The target is a DUF3617 domain-containing protein from Stenotrophomonas. The site considered here spans a helix, the strands beside it and a loop near the C-terminus, and the binder is an antibody Fv.

Target sequence: MMKTKVIAVMAAMLLLGTVQARPNAEWNLKGASRTEGKVVLTLVSKEPELTTANRQAAEQTATRQCATWGLATAELNGEIERVCDGRSRFGKCKRWQFTMPLQCNASAP

Starting design: VH: EVQLLESGGGVVQPGGSLRLSCAASGFKFDYYSMNWVRQAPGRGLEWVSAISFSGALTYYADSVKGRFTISRDNSKNTLYLQMNSLRAEDTAVYYCAKQSSLYYSKRNTGALDYWGQGTLVTVSS VL: DIVMTQSPLSLPVTPGEPASISCRSSQSLLASDGNNYLDWYLQKPGQSPQLLIYLASNRASGVPDRFSGSGSGTDFTLKISRVEAEDVGVYYCMQTLQYPRTFGQGTRLEIK

A model of the two together, with the target as the first chain:
């Protein structure tokens, strides 16, 4: 009898449970151009630096957008901008907006 | 000044393991895809592996799939190649290479614009 | 995988003369954006490779204008209008259209 079917079902259920719990760090699509293959994402965060998870989520989000246009994966096409989005009563920044510009790679026709 | 410095090469027996590192400086490491390229003694260049700027996407040559694992630690500006189940045909100089965006010329390319000096891996009994 | 084939494999030249290196791919490198995803690299003796040409015809920063790339689809050429002694080394083409990336076998340019 095949044991691999039971293992695969258990792994899929565990992954779905952990992935679906609380997707934080969701990037908002600020701009998109199908003709140029460009994607601009924004994220508001209480942290002054992007995490590894934030950056991977941005890459995956932009790559999904590229796929809807029949293009390949997304890469950075400029500087990641950080601006203050909220300050404390003492004037120190407590919340930041990040803007990530990405370009879809071309695909074979 | 962009610098890429490979390390971790050495002599290992067939079936052994080795981990290569590439220390990067002089550019925003976490903005760029990174590549490993190897060159067997007296032979041509062979592309080995690539990893996207965030680490979310990885790619391998068929000759190394399942044996080699590319990774990066963006907090340390370091690229890695874990090499397992090494074979004699893996003997080569291994180069770390930065992938250029070149996008400011209105094109995104896979060009490898900066290369390290290489680290030698020798697999012999 | 896309197979890249270079010719000649050995190219002896007299300084001051032109040189031409051919690279052929097993399938078209012309992408949906109208670009050909083909690079040229030079490896000088004892050195790491360096980028010469990207997207078939664009010179990388610092590359002399005596180097030019041309071609489209499956046939590509690197030309050196007047070979200098510093041009000695092995020239490689590489396709960047898809993974795995693949190199040609190399062309050794030598002074005769």
């Amino acid at each position: 009898m095949m044991k691999t079917k039971v293992i695969a079902v258990m792994a899929a259920m565990l992954l779905l449970g952990t992935v679906q719990a609380r997707p934080n760090a969701e990037w908002n699509l600020k701009g998109a151009s199908r003709t140029e293959g460009k994607v601009v994402l924004t994220l508001v965060s209480k942290e002054p630096e992007l995490t590894t998870a934030n950056r991977q989520a941005a890459e995956q989000t932009a790559t999904r957008q590229c796929a809807t246009w029949g293009l390949a994966t997304a890469e950075l096409n400029g500087e990641i901008e950080r601006v203050c989005d909220g300050r404390s009563r003492f004037g120190k920044c407590k919340r930041w907006q990040f803007t990530m510009p990405l370009q879809c790679n071309a695909s074979a026709p | 000044e962009v610098q890429l410095l490979e390390s971790g090469g050495g002599v290992v027996q067939p079936g052994g393991s080795l981990r290569l590192s590439c220390a990067a400086s002089g550019f925003k490491f976490d903005y760029y895809s990174m590549n490993w390229v190897r060159q067997a003694p007296g032979r041509g260049l062979e592309w080995v592996s690539a990893i996207s700027f965030s680490g979310a996407l990885t790619y391998y040559a068929d000759s190394v799939k399942g044996r080699f694992t590319i990774s990066r630690d963006n907090s340390k500006n370091t690229l890695y190649l874990q090499m397992n189940s090494l074979r004699a045909e893996d003997t080569a100089v291994y180069y770390c290479a930065k992938q250029s965006s070149l996008y400011y010329s209105k094109r995104n390319t896979g060009a490898l614009d900066y290369w390290g000096q290489g680290t030698l891996v020798t697999v012999s009994s | 995988d896309i197979v890249m084939t270079q010719s000649p494999l050995s190219l002896p030249v007299t300084p001051g003369e032109p040189a031409s290196i051919s690279c052929r791919s097993s399938q078209s490198l012309l992408a949906s954006d109208g670009n050909n995803y083909l690079d040229w690299y030079l490896q000088k003796p004892g050195q790491s490779p360096q980028l010469l040409i990207y997207l078939a015809s664009n010179r990388a920063s610092g590359v002399p204008d005596r180097f030019s790339g041309s071609g489209s689809g499956t046939d590509f050429t690197l030309k050196i209008s007047r070979v200098e002694a510093e041009d000695v080394g092995v020239y490689y083409c590489m396709q960047t259209l898809q993974y795995p990336r693949t190199f040609g076998q190399g062309t050794r340019l030598e002074i005769k």

All structures and effects are computed rather than measured, each effect coming from a comparison of predicted interfaces. Residues are numbered sequentially along each chain, not by an antibody scheme. Each step mutates the template, meaning the best design so far, and is judged against it.

Step 1 is heavy-chain p.Ser52Asn, in CDR-H2, where the serine hydrogen-bonds to target Glu59. The mutation is predicted to be severely damaging. No reliable pose emerges, but the longer amide probably cannot reproduce the hydroxyl's bond in the space available.

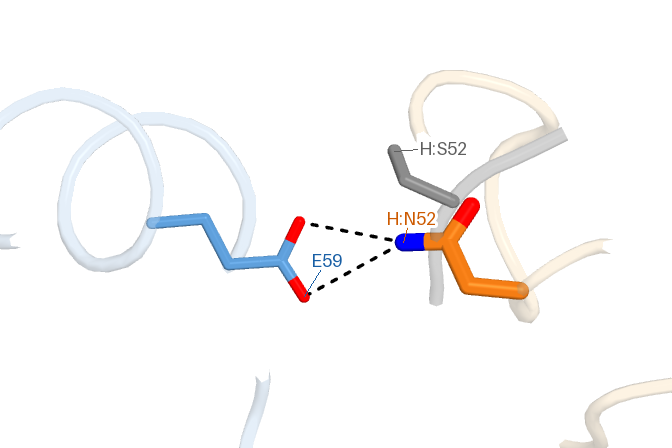
Heavy-chain p.Ser52Asn beside target Glu59, with the old side chain gray, the new one orange and the target blue. Dashes in these pictures mark polar contacts in a single prediction; a bond that most other predictions lack is treated as absent in the text.

Step 2 is heavy-chain p.Tyr31Phe/p.Phe53Gln. Tyr31, in CDR-H1, lies against target Leu76, Glu79 and Ile80 and hydrogen-bonds to the Ile80 backbone. Phe53, in CDR-H2, rests on target Glu59, Glu75, Leu76 and Leu102. Predicted affinity falls sharply, and the complex cannot be modelled with confidence. Loss of the tyrosine hydroxyl, the phenylalanine ring or both could be responsible.

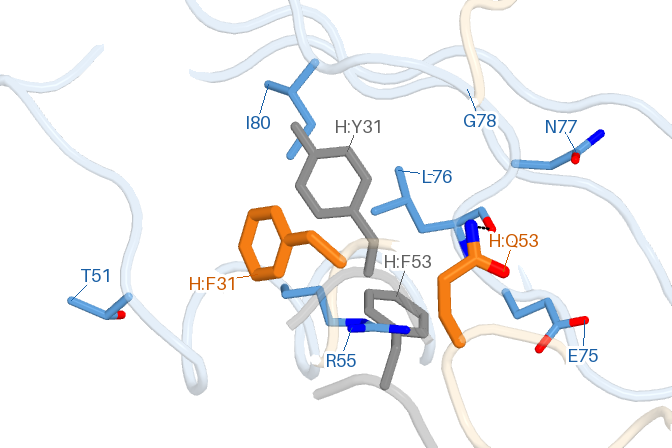
Heavy-chain p.Tyr31Phe/p.Phe53Gln with target Arg55, Glu75, Leu76 and Ile80.

Step 3 is light-chain p.Ser32Phe/p.Tyr37Leu, in CDR-L1. Ser32 hydrogen-bonds to the backbone of target Ser107, and Tyr37 contacts target Ala106. Predicted binding is essentially unchanged, and the template is kept. Phe32 settles against target Leu71 and Ala106, while Leu37 only grazes Ala106. Elsewhere, heavy-chain Leu102 meets target Gln103, and heavy-chain Asn108 loses its hydrogen bond to target Asn105. New packing may roughly offset the lost interactions.

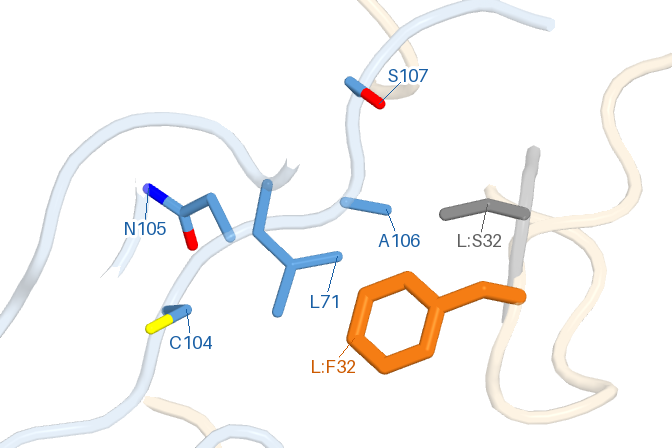
Light-chain p.Ser32Phe with target Leu71, Ala106 and Ser107.

Step 4, heavy-chain p.Phe53Asn, changes only the ring that covers target Leu76, Leu102 and the neighbouring glutamates. The variant is expected to be a much weaker binder and has no dependable pose. A small polar amide is presumably a poor partner for leucines. The result suggests that losing this ring could also have been enough to explain step 2, although it does not show that heavy-chain p.Tyr31Phe is harmless.

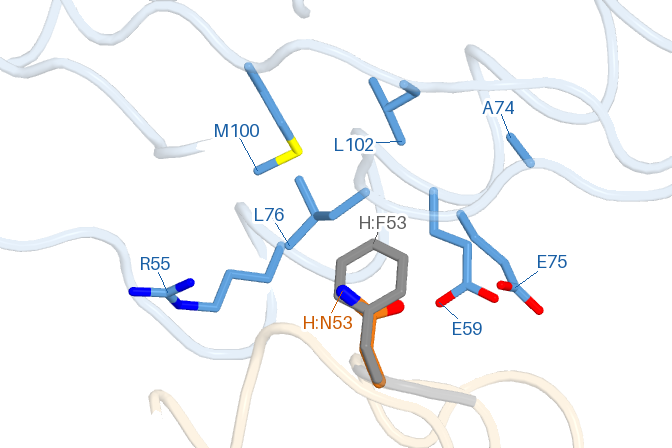
Heavy-chain p.Phe53Asn laid onto the earlier design's pose, near target Glu59, Glu75, Leu76 and Leu102.

Step 5 is heavy-chain p.Tyr103Ile / light-chain p.Ala31His. The CDR-H3 tyrosine leans on target Asn77 and Gln103, whereas the CDR-L1 alanine just brushes target Ala106, Ser107 and Pro109. The pair is inferior by the score. Ile103 keeps only a faint contact with Asn77. His31 packs against Ala106 and hydrogen-bonds to its backbone, but light-chain Ser32 loses its bonds to Ser107 and light-chain Asp33 loses contact with Ala106. The cost may lie in the missing tyrosine ring or in the disturbed light-chain loop.

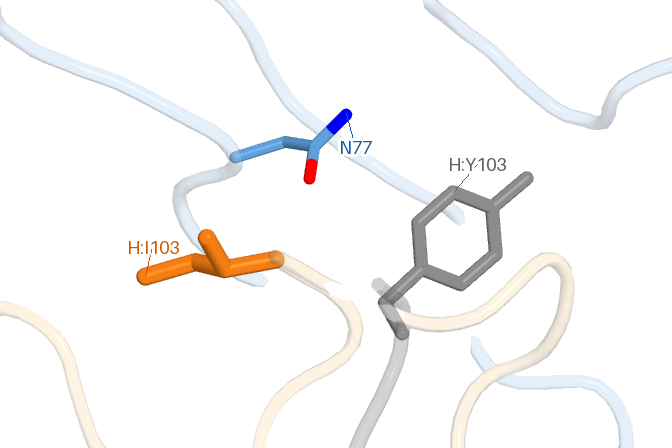
Heavy-chain p.Tyr103Ile near target Asn77, with the old binder laid onto the new pose.

Step 6 is heavy-chain p.Ser33Gly/p.Asn108Asp. Ser33, in CDR-H1, lightly touches target Glu75, and Asn108, in CDR-H3, packs against and hydrogen-bonds to target Asn105. Predicted binding is greatly reduced, leaving the placement of the antibody uncertain. A new carboxylate near Glu75 could be repelled, and glycine could loosen CDR-H1, but the effects cannot be separated.

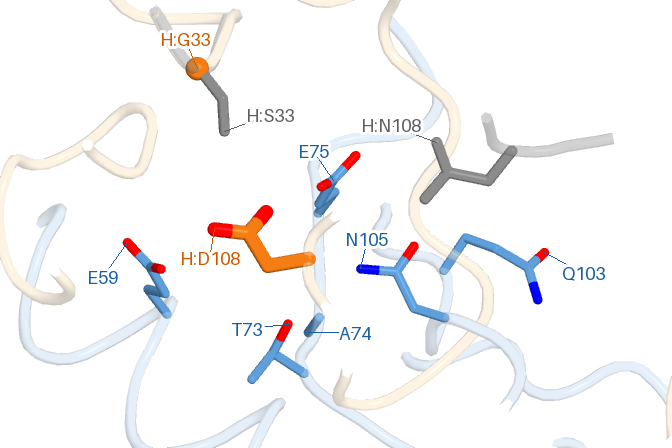
Heavy-chain p.Ser33Gly/p.Asn108Asp laid onto the earlier design's pose, near target Glu75, Gln103 and Asn105.

Step 7 is heavy-chain p.Ser100Gly/p.Lys106Arg, at CDR-H3 positions that make no consistent contact with the target. The combination is predicted to be advantageous and becomes the template. Arg106 skims target Asn77, Gly78 and Glu79, and heavy-chain Asn108 gains packing against target Glu75. These modest contacts do not fully explain the gain. Glycine may let the loop sit differently, or arginine may better complement the acidic surface.

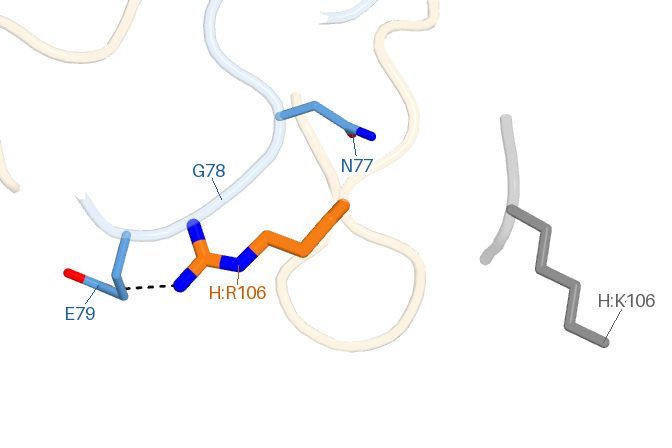
Heavy-chain p.Lys106Arg near target Asn77, Gly78 and Glu79, with the old binder laid onto the new pose.

Step 8 is heavy-chain p.Asp30Thr / light-chain p.Tyr37Trp. The CDR-H1 aspartate forms a salt bridge with target Arg55, and the tyrosine rests on target Ala106. Predicted affinity falls. Thr30 scarcely reaches target Arg55 and Leu76, while Trp37 contacts Ala106 as tyrosine does. The lost charge pair is the likelier cause, though a penalty for the bulkier ring cannot be excluded.

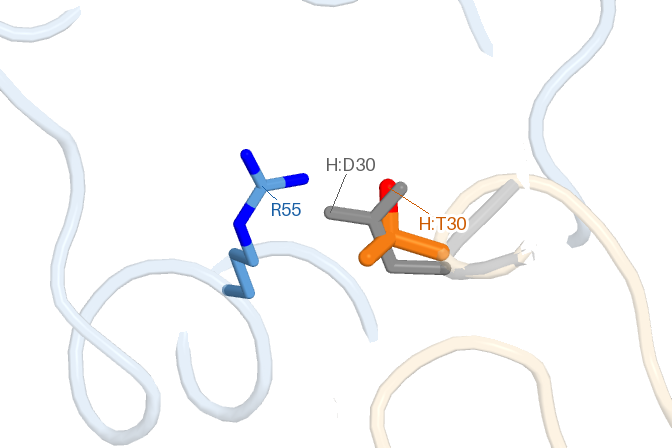
Heavy-chain p.Asp30Thr with target Arg55.

Step 9 is heavy-chain p.Gly55Asp, at a CDR-H2 glycine in marginal contact with target Gln56 and Glu59. The variant is far inferior by the score, and no trustworthy pose is found. The loop may need a backbone conformation that favors glycine, or Glu59 may repel the added acid. A residue can therefore matter even when it makes little contact.

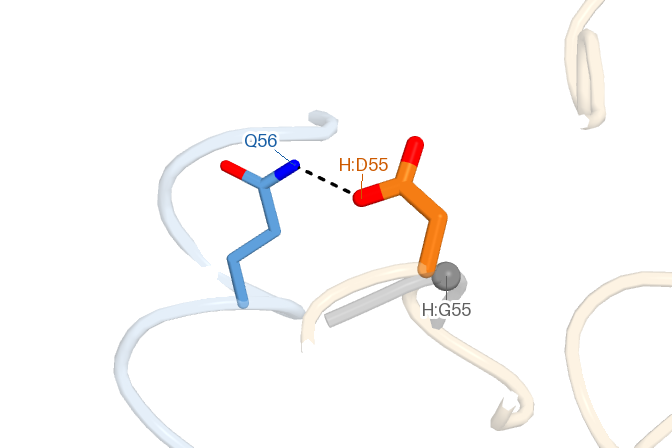
Heavy-chain p.Gly55Asp with target Gln56.

Step 10 is heavy-chain p.Ser54Gln/p.Ala56Arg, on either side of that glycine. Ser54 fits against target Arg55, Gln56 and Glu59, hydrogen-bonding to Gln56 through its backbone and to Glu59 through its hydroxyl. Ala56 contacts target Gln56. The pair is predicted to be highly damaging, with no convincing bound arrangement. Long side chains probably crowd the helix, and the serine hydroxyl is lost as well.

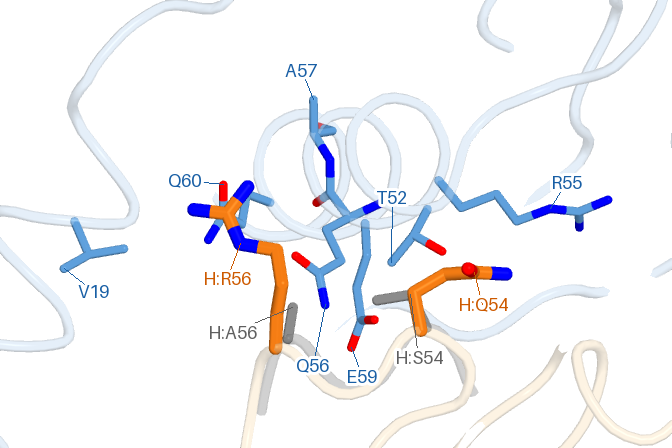
Heavy-chain p.Ser54Gln/p.Ala56Arg laid onto the earlier design's pose, near target Arg55, Gln56, Glu59 and Gln60.

Step 11 is light-chain p.Asp33Tyr, in CDR-L1, where the aspartate sits against target Ala106. Predicted affinity rises, and the mutation joins the template. Tyr33 packs against target Glu36, Gly37 and Leu71 and hydrogen-bonds to Gln103 and the Cys104 backbone. Light-chain Ser32 gives up its backbone-to-backbone bond with target Ser107 but gains packing against Ala106. Tyrosine seems to suit this spot because its ring reaches surface that aspartate cannot, while its hydroxyl finds polar partners.

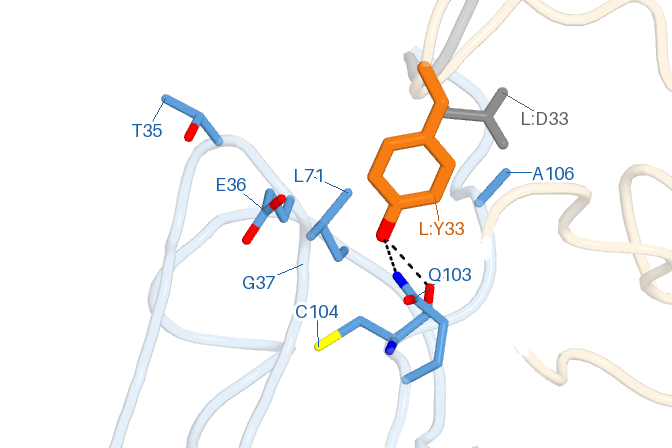
Light-chain p.Asp33Tyr with target Glu36, Gly37, Leu71, Gln103 and Cys104.

Step 12 is heavy-chain p.Tyr31Arg. In the current template this tyrosine covers target Leu76, Glu79 and Ile80, with hydrogen bonds to Glu79 and the Ile80 backbone. Predicted binding is drastically reduced, and no pose can be assigned with confidence. Although arginine is opposite in charge to Glu79, it apparently cannot replace a ring that combines nonpolar packing with a well-placed hydroxyl.

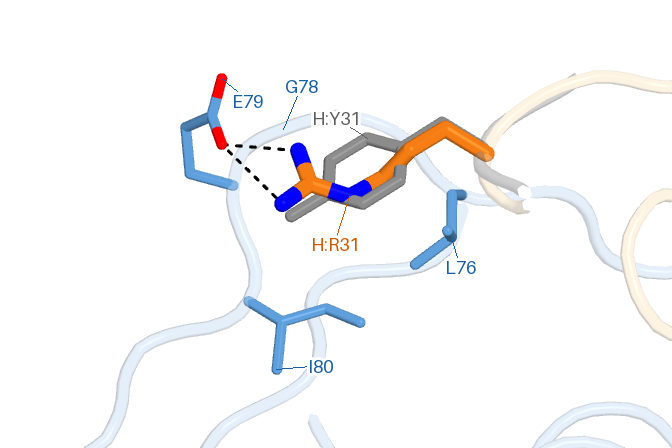
Heavy-chain p.Tyr31Arg with target Leu76, Gly78, Glu79 and Ile80.

Step 13 is heavy-chain p.Arg107Val / light-chain p.Tyr33Gln. The CDR-H3 arginine lies against target Gln103, and the tyrosine makes the contacts gained in step 11. This design is expected to be a far weaker binder. Val107 has no lasting target contact, Gln33 only grazes target Leu71, and light-chain Ser32 loses its hold on target Ala106 and Ser107. Removal of the tyrosine plausibly explains much of the drop, but the arginine may contribute too.

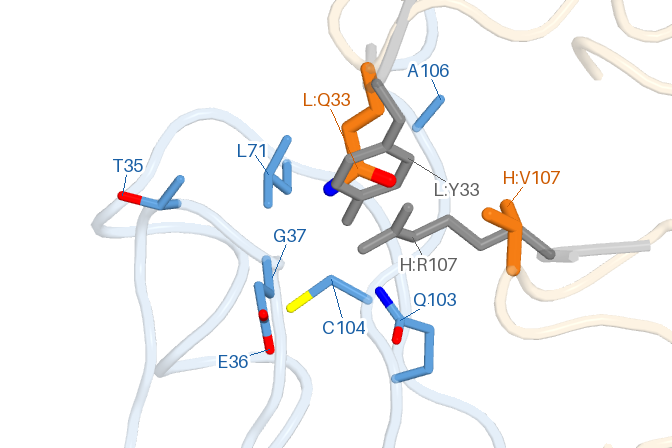
Heavy-chain p.Arg107Val / light-chain p.Tyr33Gln with target Glu36, Leu71, Gln103 and Cys104.

Step 14 is heavy-chain p.Ala56Leu / light-chain p.Leu30Phe. The alanine contacts target Gln56, while the CDR-L1 leucine has no regular partner on the target. Predicted binding is improved, and both mutations are carried forward. Leu56 extends along the helix over target Gln56, Glu59 and Gln60, whereas Phe30 still makes no steady contact. Wider packing against the aliphatic parts of these polar side chains is the likely benefit, although neither mutation is tested alone.

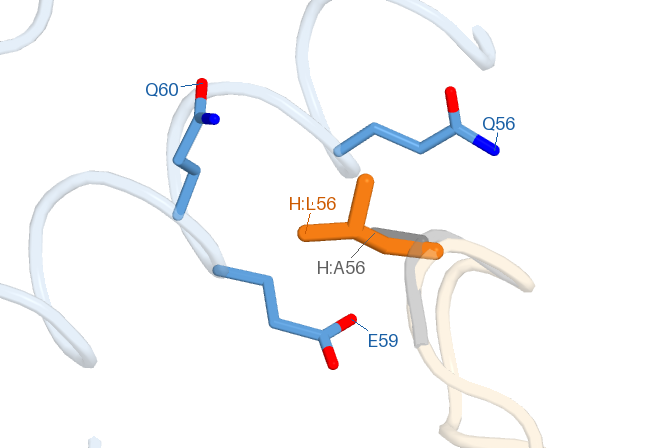
Heavy-chain p.Ala56Leu with target Gln56, Glu59 and Gln60.

The best design overall thus carries heavy-chain p.Ala56Leu/p.Ser100Gly/p.Lys106Arg and light-chain p.Leu30Phe/p.Asp33Tyr. It is far superior to the starting design by the score, and its interface is predicted with confidence.

Final design: VH: EVQLLESGGGVVQPGGSLRLSCAASGFKFDYYSMNWVRQAPGRGLEWVSAISFSGLLTYYADSVKGRFTISRDNSKNTLYLQMNSLRAEDTAVYYCAKQGSLYYSRRNTGALDYWGQGTLVTVSS VL: DIVMTQSPLSLPVTPGEPASISCRSSQSLFASYGNNYLDWYLQKPGQSPQLLIYLASNRASGVPDRFSGSGSGTDFTLKISRVEAEDVGVYYCMQTLQYPRTFGQGTRLEIK

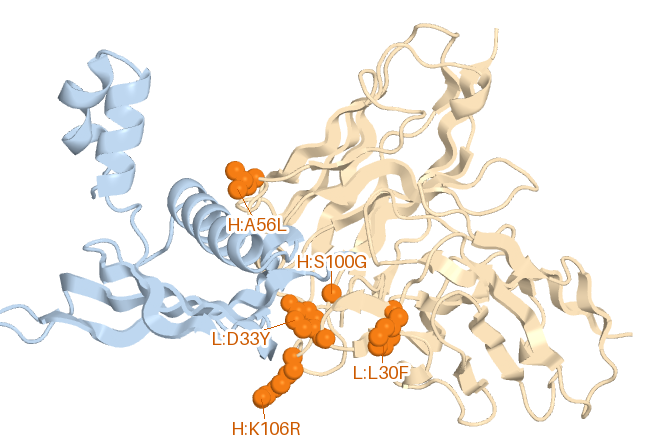
The final complex, with the target pale blue, the binder pale orange and the side chains that differ from the start as orange spheres.

Against this target, the predictions favor a heavy-chain CDR-H2 that fits closely to the helix. Small hydroxyl residues at 52 and 54 bond to target Glu59, glycine is retained at 55, and an aromatic ring at 53 covers target Leu76 and Leu102. Position 56 appears to have room for leucine. In heavy-chain CDR-H1, they favor tyrosine at 31 and probably an acid at 30 opposite target Arg55. In the final model, heavy-chain Lys28 also pairs with target Glu79, and heavy-chain Ser33, Gln99 and Asn108 offer neutral hydrogen-bond donors to target Glu75. Heavy-chain Gly100 and Arg106 are supported only as a pair. On the light chain, the clearest preference is tyrosine at 33, reaching target Leu71, Gln103 and Cys104.

The changes to avoid, by these predictions, are trading the interface aromatics for amides or arginine, enlarging the small residues at heavy-chain 52, 54 and 55, and adding acids near target Glu59 or Glu75. The warnings about heavy-chain position 54 and target Glu75 are less certain, because they rest on paired mutations.